A nanobody against the flagellar protein FliT

The nanobody covered a patch of FliT, from unclassified Zetaproteobacteria, formed by two helical stretches and the loop between them, with hydrophobic side chains lying among polar and charged ones. Every structure and outcome here was computed, and none was measured.

Target sequence: MNNLSFEQQLKRCQDALDTFNQCIRKRNWARLEVNGNAINREMKQLQLLFAKAPDLDVEMQNRMRYLEIKFRRVQRQLAAQMGAVQEDLVMLERGIRRADTIRATLHG

Starting nanobody: EVQLVESGGGLVQAGGSLGLSCSASGLTLEQIENGWYRQAPGKQREFVARILGEMFPAYADTVKGRFTISRDNAKNTVYLQMNSLKPEDTAVYYCSSQLSPDDEYWGQGTLVTVSS

Folding the sequences together gives this model.
Amino acid sequence: MNNLSFEQQLKRCQDALDTFNQCIRKRNWARLEVNGNAINREMKQLQLLFAKAPDLDVEMQNRMRYLEIKFRRVQRQLAAQMGAVQEDLVMLERGIRRADTIRATLHG
Amino acid sequence: EVQLVESGGGLVQAGGSLGLSCSASGLTLEQIENGWYRQAPGKQREFVARILGEMFPAYADTVKGRFTISRDNAKNTVYLQMNSLKPEDTAVYYCSSQLSPDDEYWGQGTLVTVSS
């Protein structure tokens, strides 16, 4: 089993989570979804590598558990942010039909 | 006292399905790696499946695509769903939990017999 590839993928996951947290701290909402998608891709690759790597010491197991905790936090933050955008669209659509304006802001 | 109790074993025809359960007492499965191993008569115990957290399952090549490991933290229970069973899957199946390299726990086993 290639331990170097597993360690590298774990680092990629950690870096992706750090980048997402920076987006939150900087209130860079425009890049939030892209960075969230990147985390999902890196986590899927780590899952595939874990499926091939049967022997992890306790330190590595702990790093994996901490990563999962951080990942779940990111998913909750992304869901909350997407929910807030949806609520804004509903409020604007009822009043003045500003749905296109909100979409342009998020994508633009 | 830590106890792991397997259940769900039995006799099943080839091509059939069977679900195994492993209930834990005296420890919380959520924070540890859990696994399933099996031992056929006259053979060494072999790895079947393991799971770390809820997101990281792993399987032996001989069972990939047919078996699924999962965990229900609320019930403190680990499951092994076995589909497309073959006679060579006949074995005593053991649940394991590992807190550390020196703290590994095993159940008493449950027999699965797959007839042709």

Numbering runs sequentially along each chain, without an antibody scheme. At the start, the binder's CDR2 loop lay against the target helices around Phe50 and Met64, CDR1 reached target Gln61 and Arg65, and CDR3 touched target Val58. All mutations were in the binder, and each variant was built from and compared with the reference, the best design up to that point.

The first variant put glutamate in place of Leu52, asparagine in place of Glu54 and leucine in place of Met55, and came out far behind in the prediction. In CDR2, Leu52 had rested against target Phe50, Gln61, Met64 and Arg65, and Met55 against target Met43, Glu68 and Phe71. Burying a charge at position 52 was a plausible cost, but the variant could not be placed reliably and the mutations were not separated.

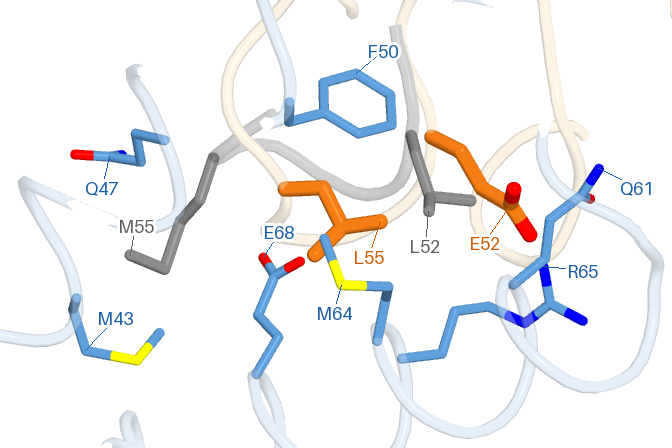
Glutamate at 52 and leucine at 55, overlaid on the reference pose near target Met43, Phe50 and Met64, with old side chains gray, new ones orange and target residues blue. Here and below, any dashes link polar atoms that lie close in one sampled model; the description keeps to bonds found in a majority of the models.

Serine in place of Gln31, lysine in place of Arg50 and leucine in place of Phe56 together came out behind. Gln31 had made a backbone hydrogen bond with target Arg65, Arg50 had touched target Phe50 and bonded to the Pro54 backbone, and Phe56 had nestled among target Leu46, Gln47, Phe50 and Met64. The smaller replacements may have fitted less closely, though their placement was uncertain.

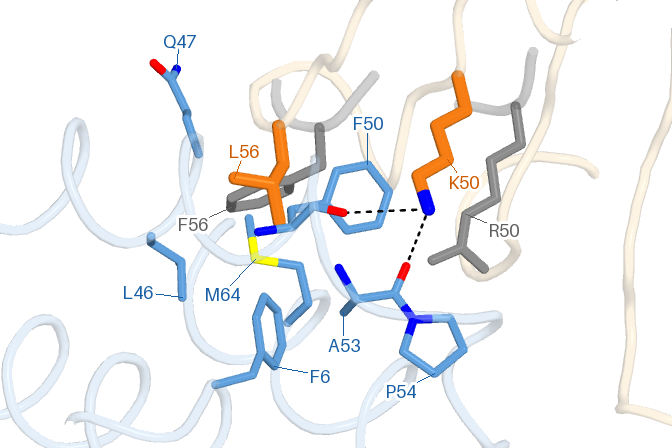
Leucine at 56 and lysine at 50, with target Leu46, Gln47, Phe50, Pro54 and Met64.

With aspartate in place of Gln31, the design fell behind in the prediction. An acid in CDR1 near target Arg65 might have seemed attractive, but the original hydrogen bond there involved the backbone. No dependable pose emerged, and the contacts did not explain the loss.

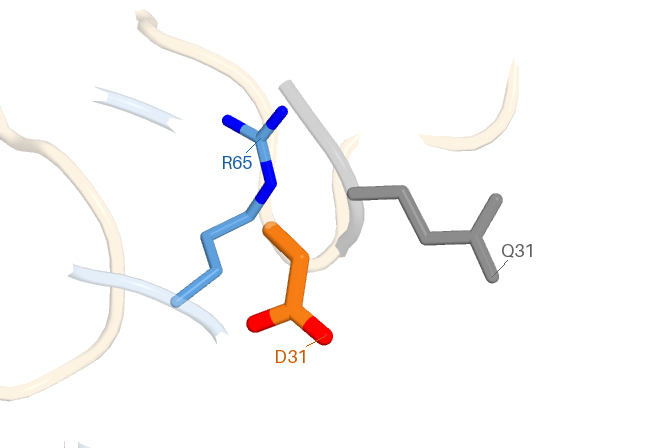
Aspartate at 31, overlaid on the reference pose beside target Arg65.

Threonine in place of Glu33 came out ahead and was carried forward. Both residues hydrogen-bonded to target Gln61 from CDR1. A short, neutral side chain may have supplied that bond without the cost of stripping water from a flexible, charged one.

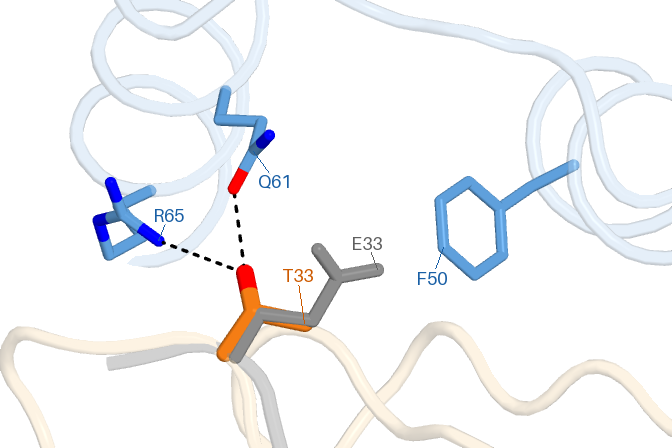
Threonine at 33, with target Phe50, Gln61 and Arg65.

The next variant combined glycine in place of Glu54, asparagine in place of Ser100 and arginine in place of Glu104, and it came out ahead in the prediction. Glu54 had formed a salt bridge with target Arg72 but sat near the like charge of target Glu68; glycine shed both interactions and kept the backbone hydrogen bond to Glu68. In CDR3, where serine had only grazed target Val58, Asn100 lay against it and bonded to its backbone. Arg104 paired with target Asp55, whereas glutamate had lacked a steady partner.

Elsewhere, binder Gln31 settled against target Arg65, binder Gln98 met target Asp55, and binder Arg50 bonded to the backbone of target Phe50. Better charge matching probably contributed, although no single mutation could be credited. All three entered the reference.

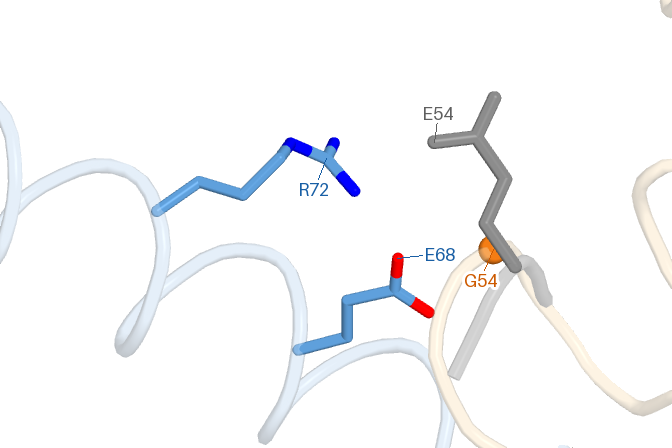
Glycine at 54, with target Glu68 and Arg72.

Lysine in place of Gln31 came out about level and was not kept. It leaned on target Arg65 as glutamine had, suggesting that this contact tolerated a long side chain even with a positive tip.

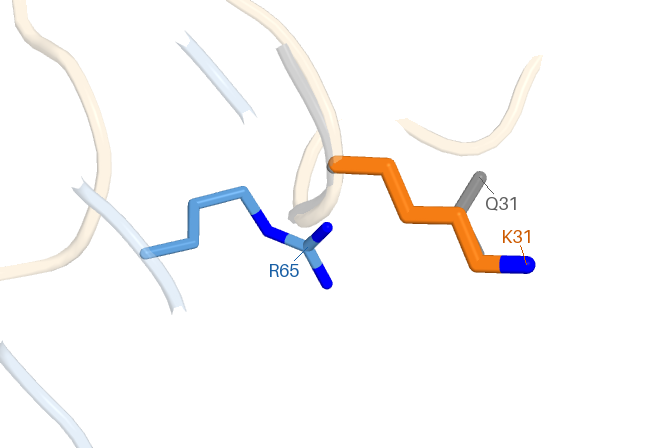
Lysine at 31 beside target Arg65.

Proline in place of Gly53 left the design far behind in the prediction. This CDR2 glycine had only brushed target Glu68, yet the variant had no reliable pose. Proline restricts the backbone and lacks an amide hydrogen, so it may have distorted the loop carrying binder Leu52, Met55 and Phe56.

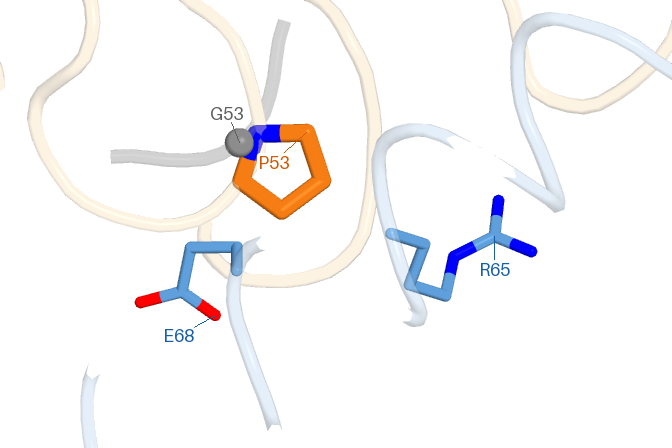
Proline at 53, with target Arg65 and Glu68.

A variant with asparagine in place of Phe56 came out far behind. The aromatic ring had covered target Leu46, Gln47, Phe50 and Met64, and without it the binder could not be placed with confidence. A small polar amide was presumably a poor match for this largely hydrophobic surface.

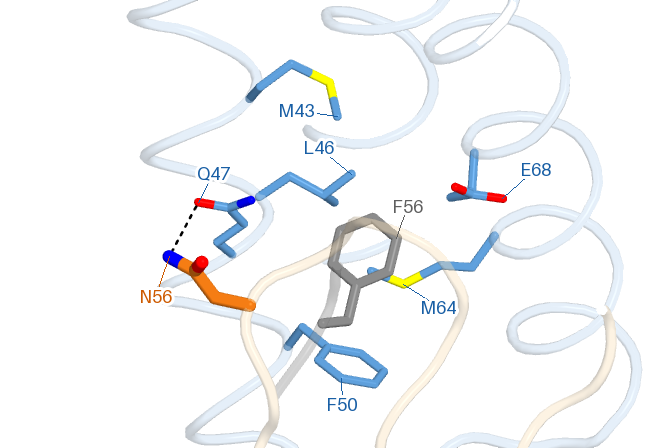
Asparagine at 56, with target Leu46, Gln47, Phe50 and Met64.

Asparagine in place of Thr33, isoleucine in place of Pro101 and lysine in place of Arg104 came out far behind as a group. Asn33 kept only the backbone hydrogen bond to target Gln61. Proline had spanned target Asp55, Leu56 and Asp57, while isoleucine reached just Asp57. Lys104 preserved the salt bridge to target Asp55, but binder Arg50 lost its own, and backbone bonds from binder Glu30 to target Arg65 and binder Leu99 to target Gln61 disappeared. The scattered losses suggested that the whole interface had shifted.

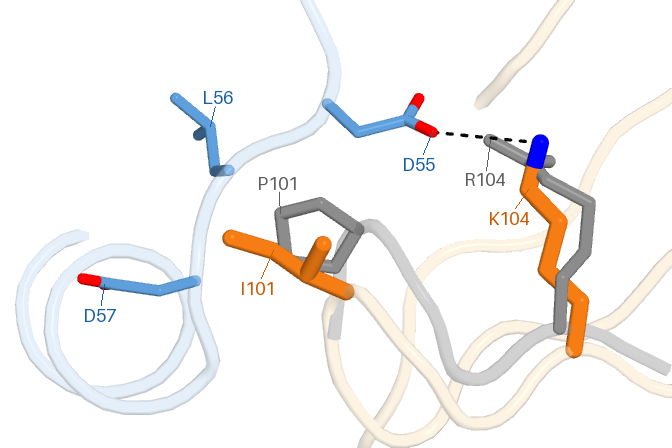
Isoleucine at 101 and lysine at 104, with target Asp55, Leu56 and Asp57.

With aspartate in place of Arg50, valine in place of Met55 and glycine in place of Pro57, the prediction put the design far behind. Arg50 had bonded to the backbone of target Phe50 and Ala53 and paired with target Asp55, which aspartate would be expected to repel. Valine offered less reach than methionine, and losing Pro57, which scarcely met target Phe50, may have loosened CDR2. No trustworthy pose was available to distinguish these explanations.

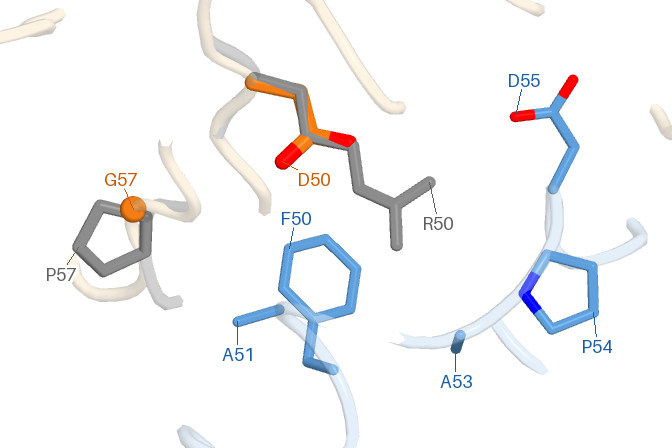
Aspartate at 50 and glycine at 57, overlaid on the reference pose near target Phe50, Ala53 and Asp55.

Glutamate in place of Ala58 came out far behind. The alanine methyl group in CDR2 had fitted against target Phe50 and Ala51. The variant's placement was uncertain, but that nonpolar spot probably could not accommodate a larger, charged side chain.

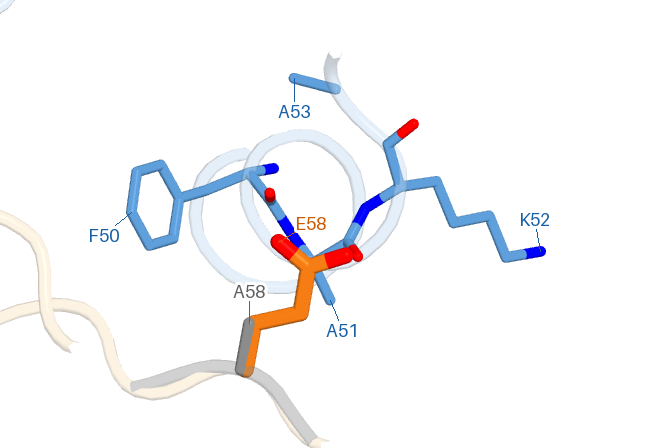
Glutamate at 58, overlaid on the reference pose near target Phe50 and Ala51.

Asparagine in place of Gly54 finished roughly even with the reference, so glycine stayed. The backbone hydrogen bond to target Glu68 persisted. This tolerance hinted that the first variant, which also carried Asn54, had suffered from its other mutations.

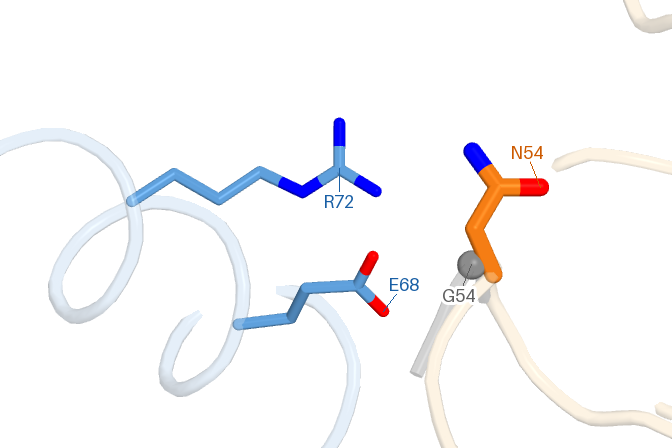
Asparagine at 54, with target Glu68 and Arg72.

A variant carrying isoleucine in place of Leu52, arginine in place of Gly54 and tyrosine in place of Asn100 came out far behind in the prediction. Ile52 no longer reached target Arg65, and Tyr100 lost the hydrogen bond to target Val58 and hardly met it. Arg54 gained a salt bridge with target Glu68 but pressed against the positive target Arg72. Binder Gln31 gained a backbone bond to target Arg65 as binder Glu30 lost one, and binder Arg50 lost its bonds to target Phe50 and Asp55. The losses apparently outweighed the new charge pair.

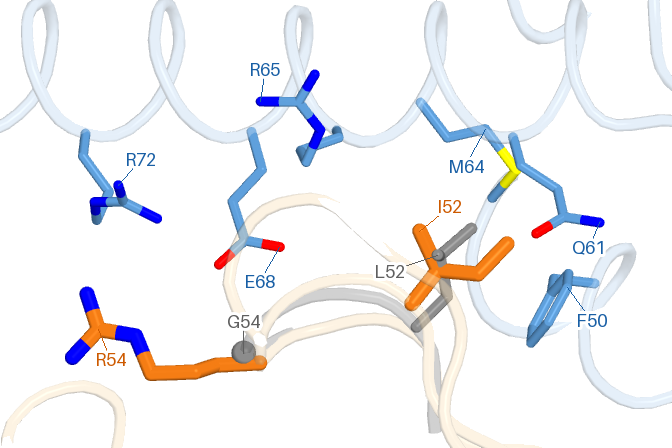
Isoleucine at 52 and arginine at 54, with target Phe50, Arg65, Glu68 and Arg72.

Alanine in place of Thr33, lysine in place of Arg50 and leucine in place of Phe56 landed far behind. Alanine lacked a hydroxyl to offer target Gln61, lysine had fewer hydrogen-bond donors than arginine, and leucine had less surface than the ring. Any of these could have mattered, and no credible pose was found.

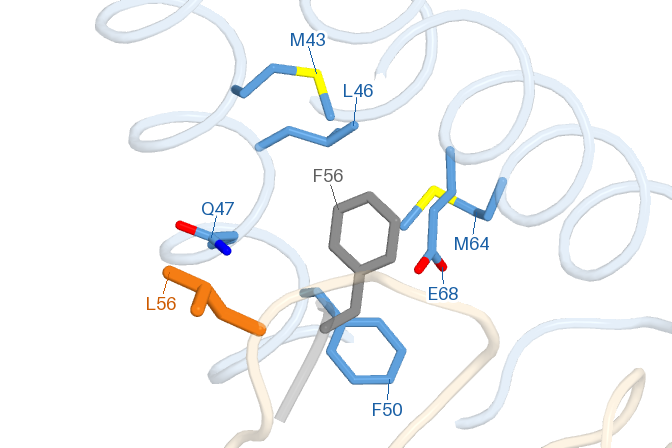
Leucine at 56, overlaid on the reference pose near target Leu46, Phe50 and Met64.

Serine in place of Gly54 came out about level in the prediction and was not adopted. It retained the backbone bond to target Glu68 and added hydrogen bonds to target Glu68 and Arg72. These perhaps did little more than replace bonds to water.

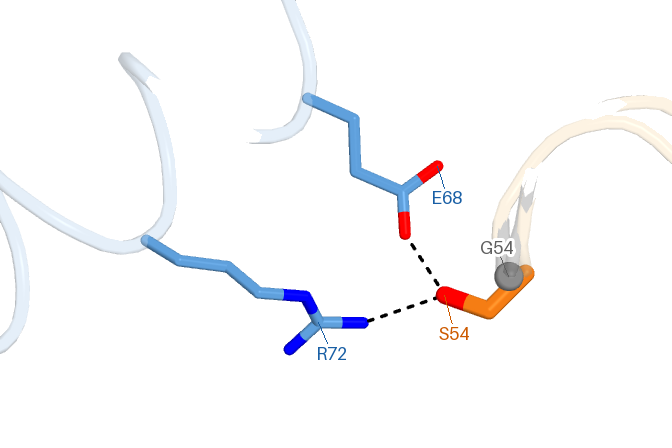
Serine at 54, with target Glu68 and Arg72.

Valine in place of Arg50 put the design far behind. Short and nonpolar, valine could reproduce neither arginine's hydrogen bonds to the target backbone nor its salt bridge with target Asp55, and the binder found no convincing pose. This single mutation indicated that the arginine mattered in itself.

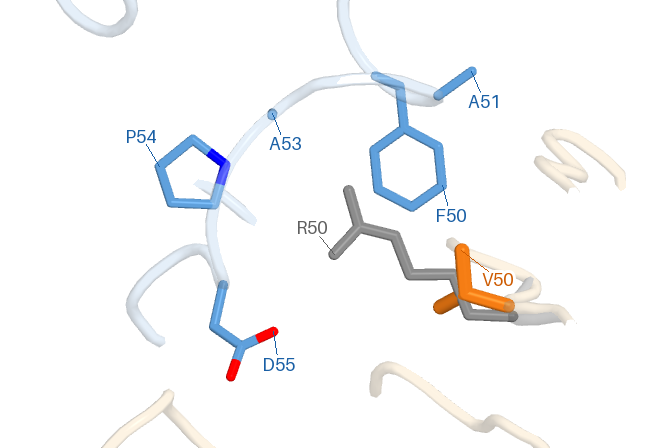
Valine at 50, overlaid on the reference pose near target Phe50, Ala53 and Asp55.

With tyrosine in place of both Gly54 and Phe56, and aspartate in place of Leu99, the variant came out far behind. Tyr56 may have pushed a hydroxyl into the hydrophobic patch, while Asp99 added charge where CDR3 had made a backbone bond to target Gln61. The pose was unreliable, and the cause remained unresolved.

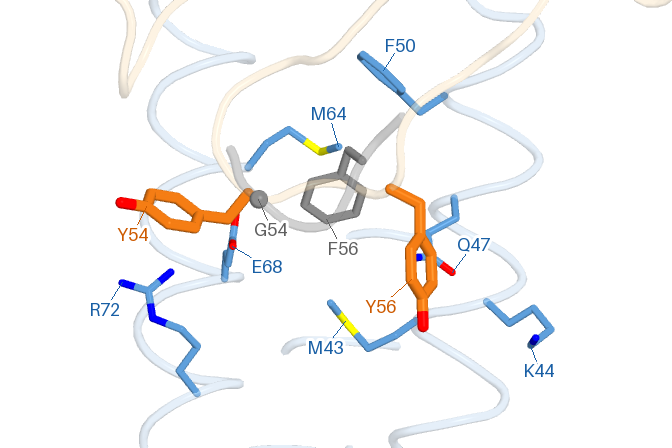
Tyrosines at 54 and 56, overlaid on the reference pose near target Gln47, Phe50, Met64 and Glu68.

Alanine in place of Leu52 came out far behind in the prediction. It still touched target Phe50 but gave up Gln61, Met64 and Arg65, and binder Glu30 and Gln31 also lost their contacts with target Arg65. Leucine seemed both to fill this space and to help seat CDR1.

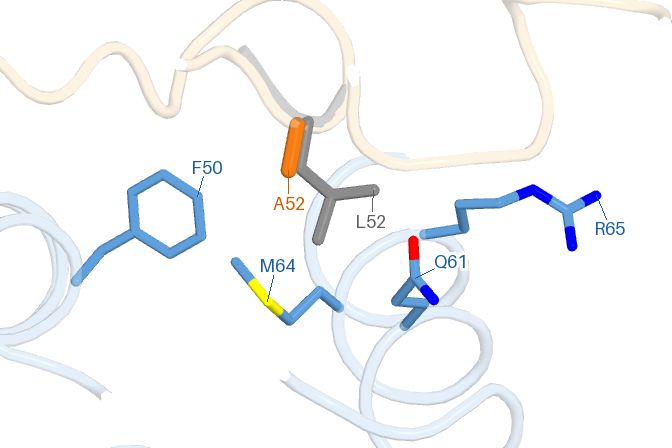
Alanine at 52, with target Phe50, Gln61, Met64 and Arg65.

The best design overall carried threonine in place of Glu33, glycine in place of Glu54, asparagine in place of Ser100 and arginine in place of Glu104. It came out far ahead of the start in the prediction, with moderate confidence in its modelled interface.

Final nanobody: EVQLVESGGGLVQAGGSLGLSCSASGLTLEQITNGWYRQAPGKQREFVARILGGMFPAYADTVKGRFTISRDNAKNTVYLQMNSLKPEDTAVYYCSSQLNPDDRYWGQGTLVTVSS

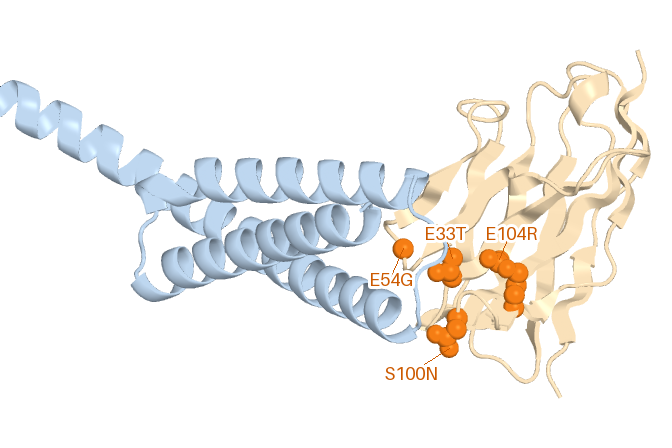
The final complex, with the target pale blue, the binder pale orange and side chains that differ from the start as orange spheres.

Against this target, the predictions favored a hydrophobic CDR2 core around target Phe50 and Met64, with leucine at binder position 52, phenylalanine at 56 and a small alanine at 58. Binder Met55 extended that core, though it was never changed alone. They also favored arginine at 50, reaching the target backbone and Asp55, and threonine at 33, bonding to target Gln61. In CDR3, Asn100, Pro101 and Arg104 suited the target stretch from Asp55 to Val58, on evidence from combined mutations only. Binder position 54 accepted neutral glycine, serine or asparagine about equally. The predictions argued against shrinking Leu52, replacing Arg50 with a short side chain, putting a small polar residue at 56 or proline at 53, and introducing an acid at 31 or 58.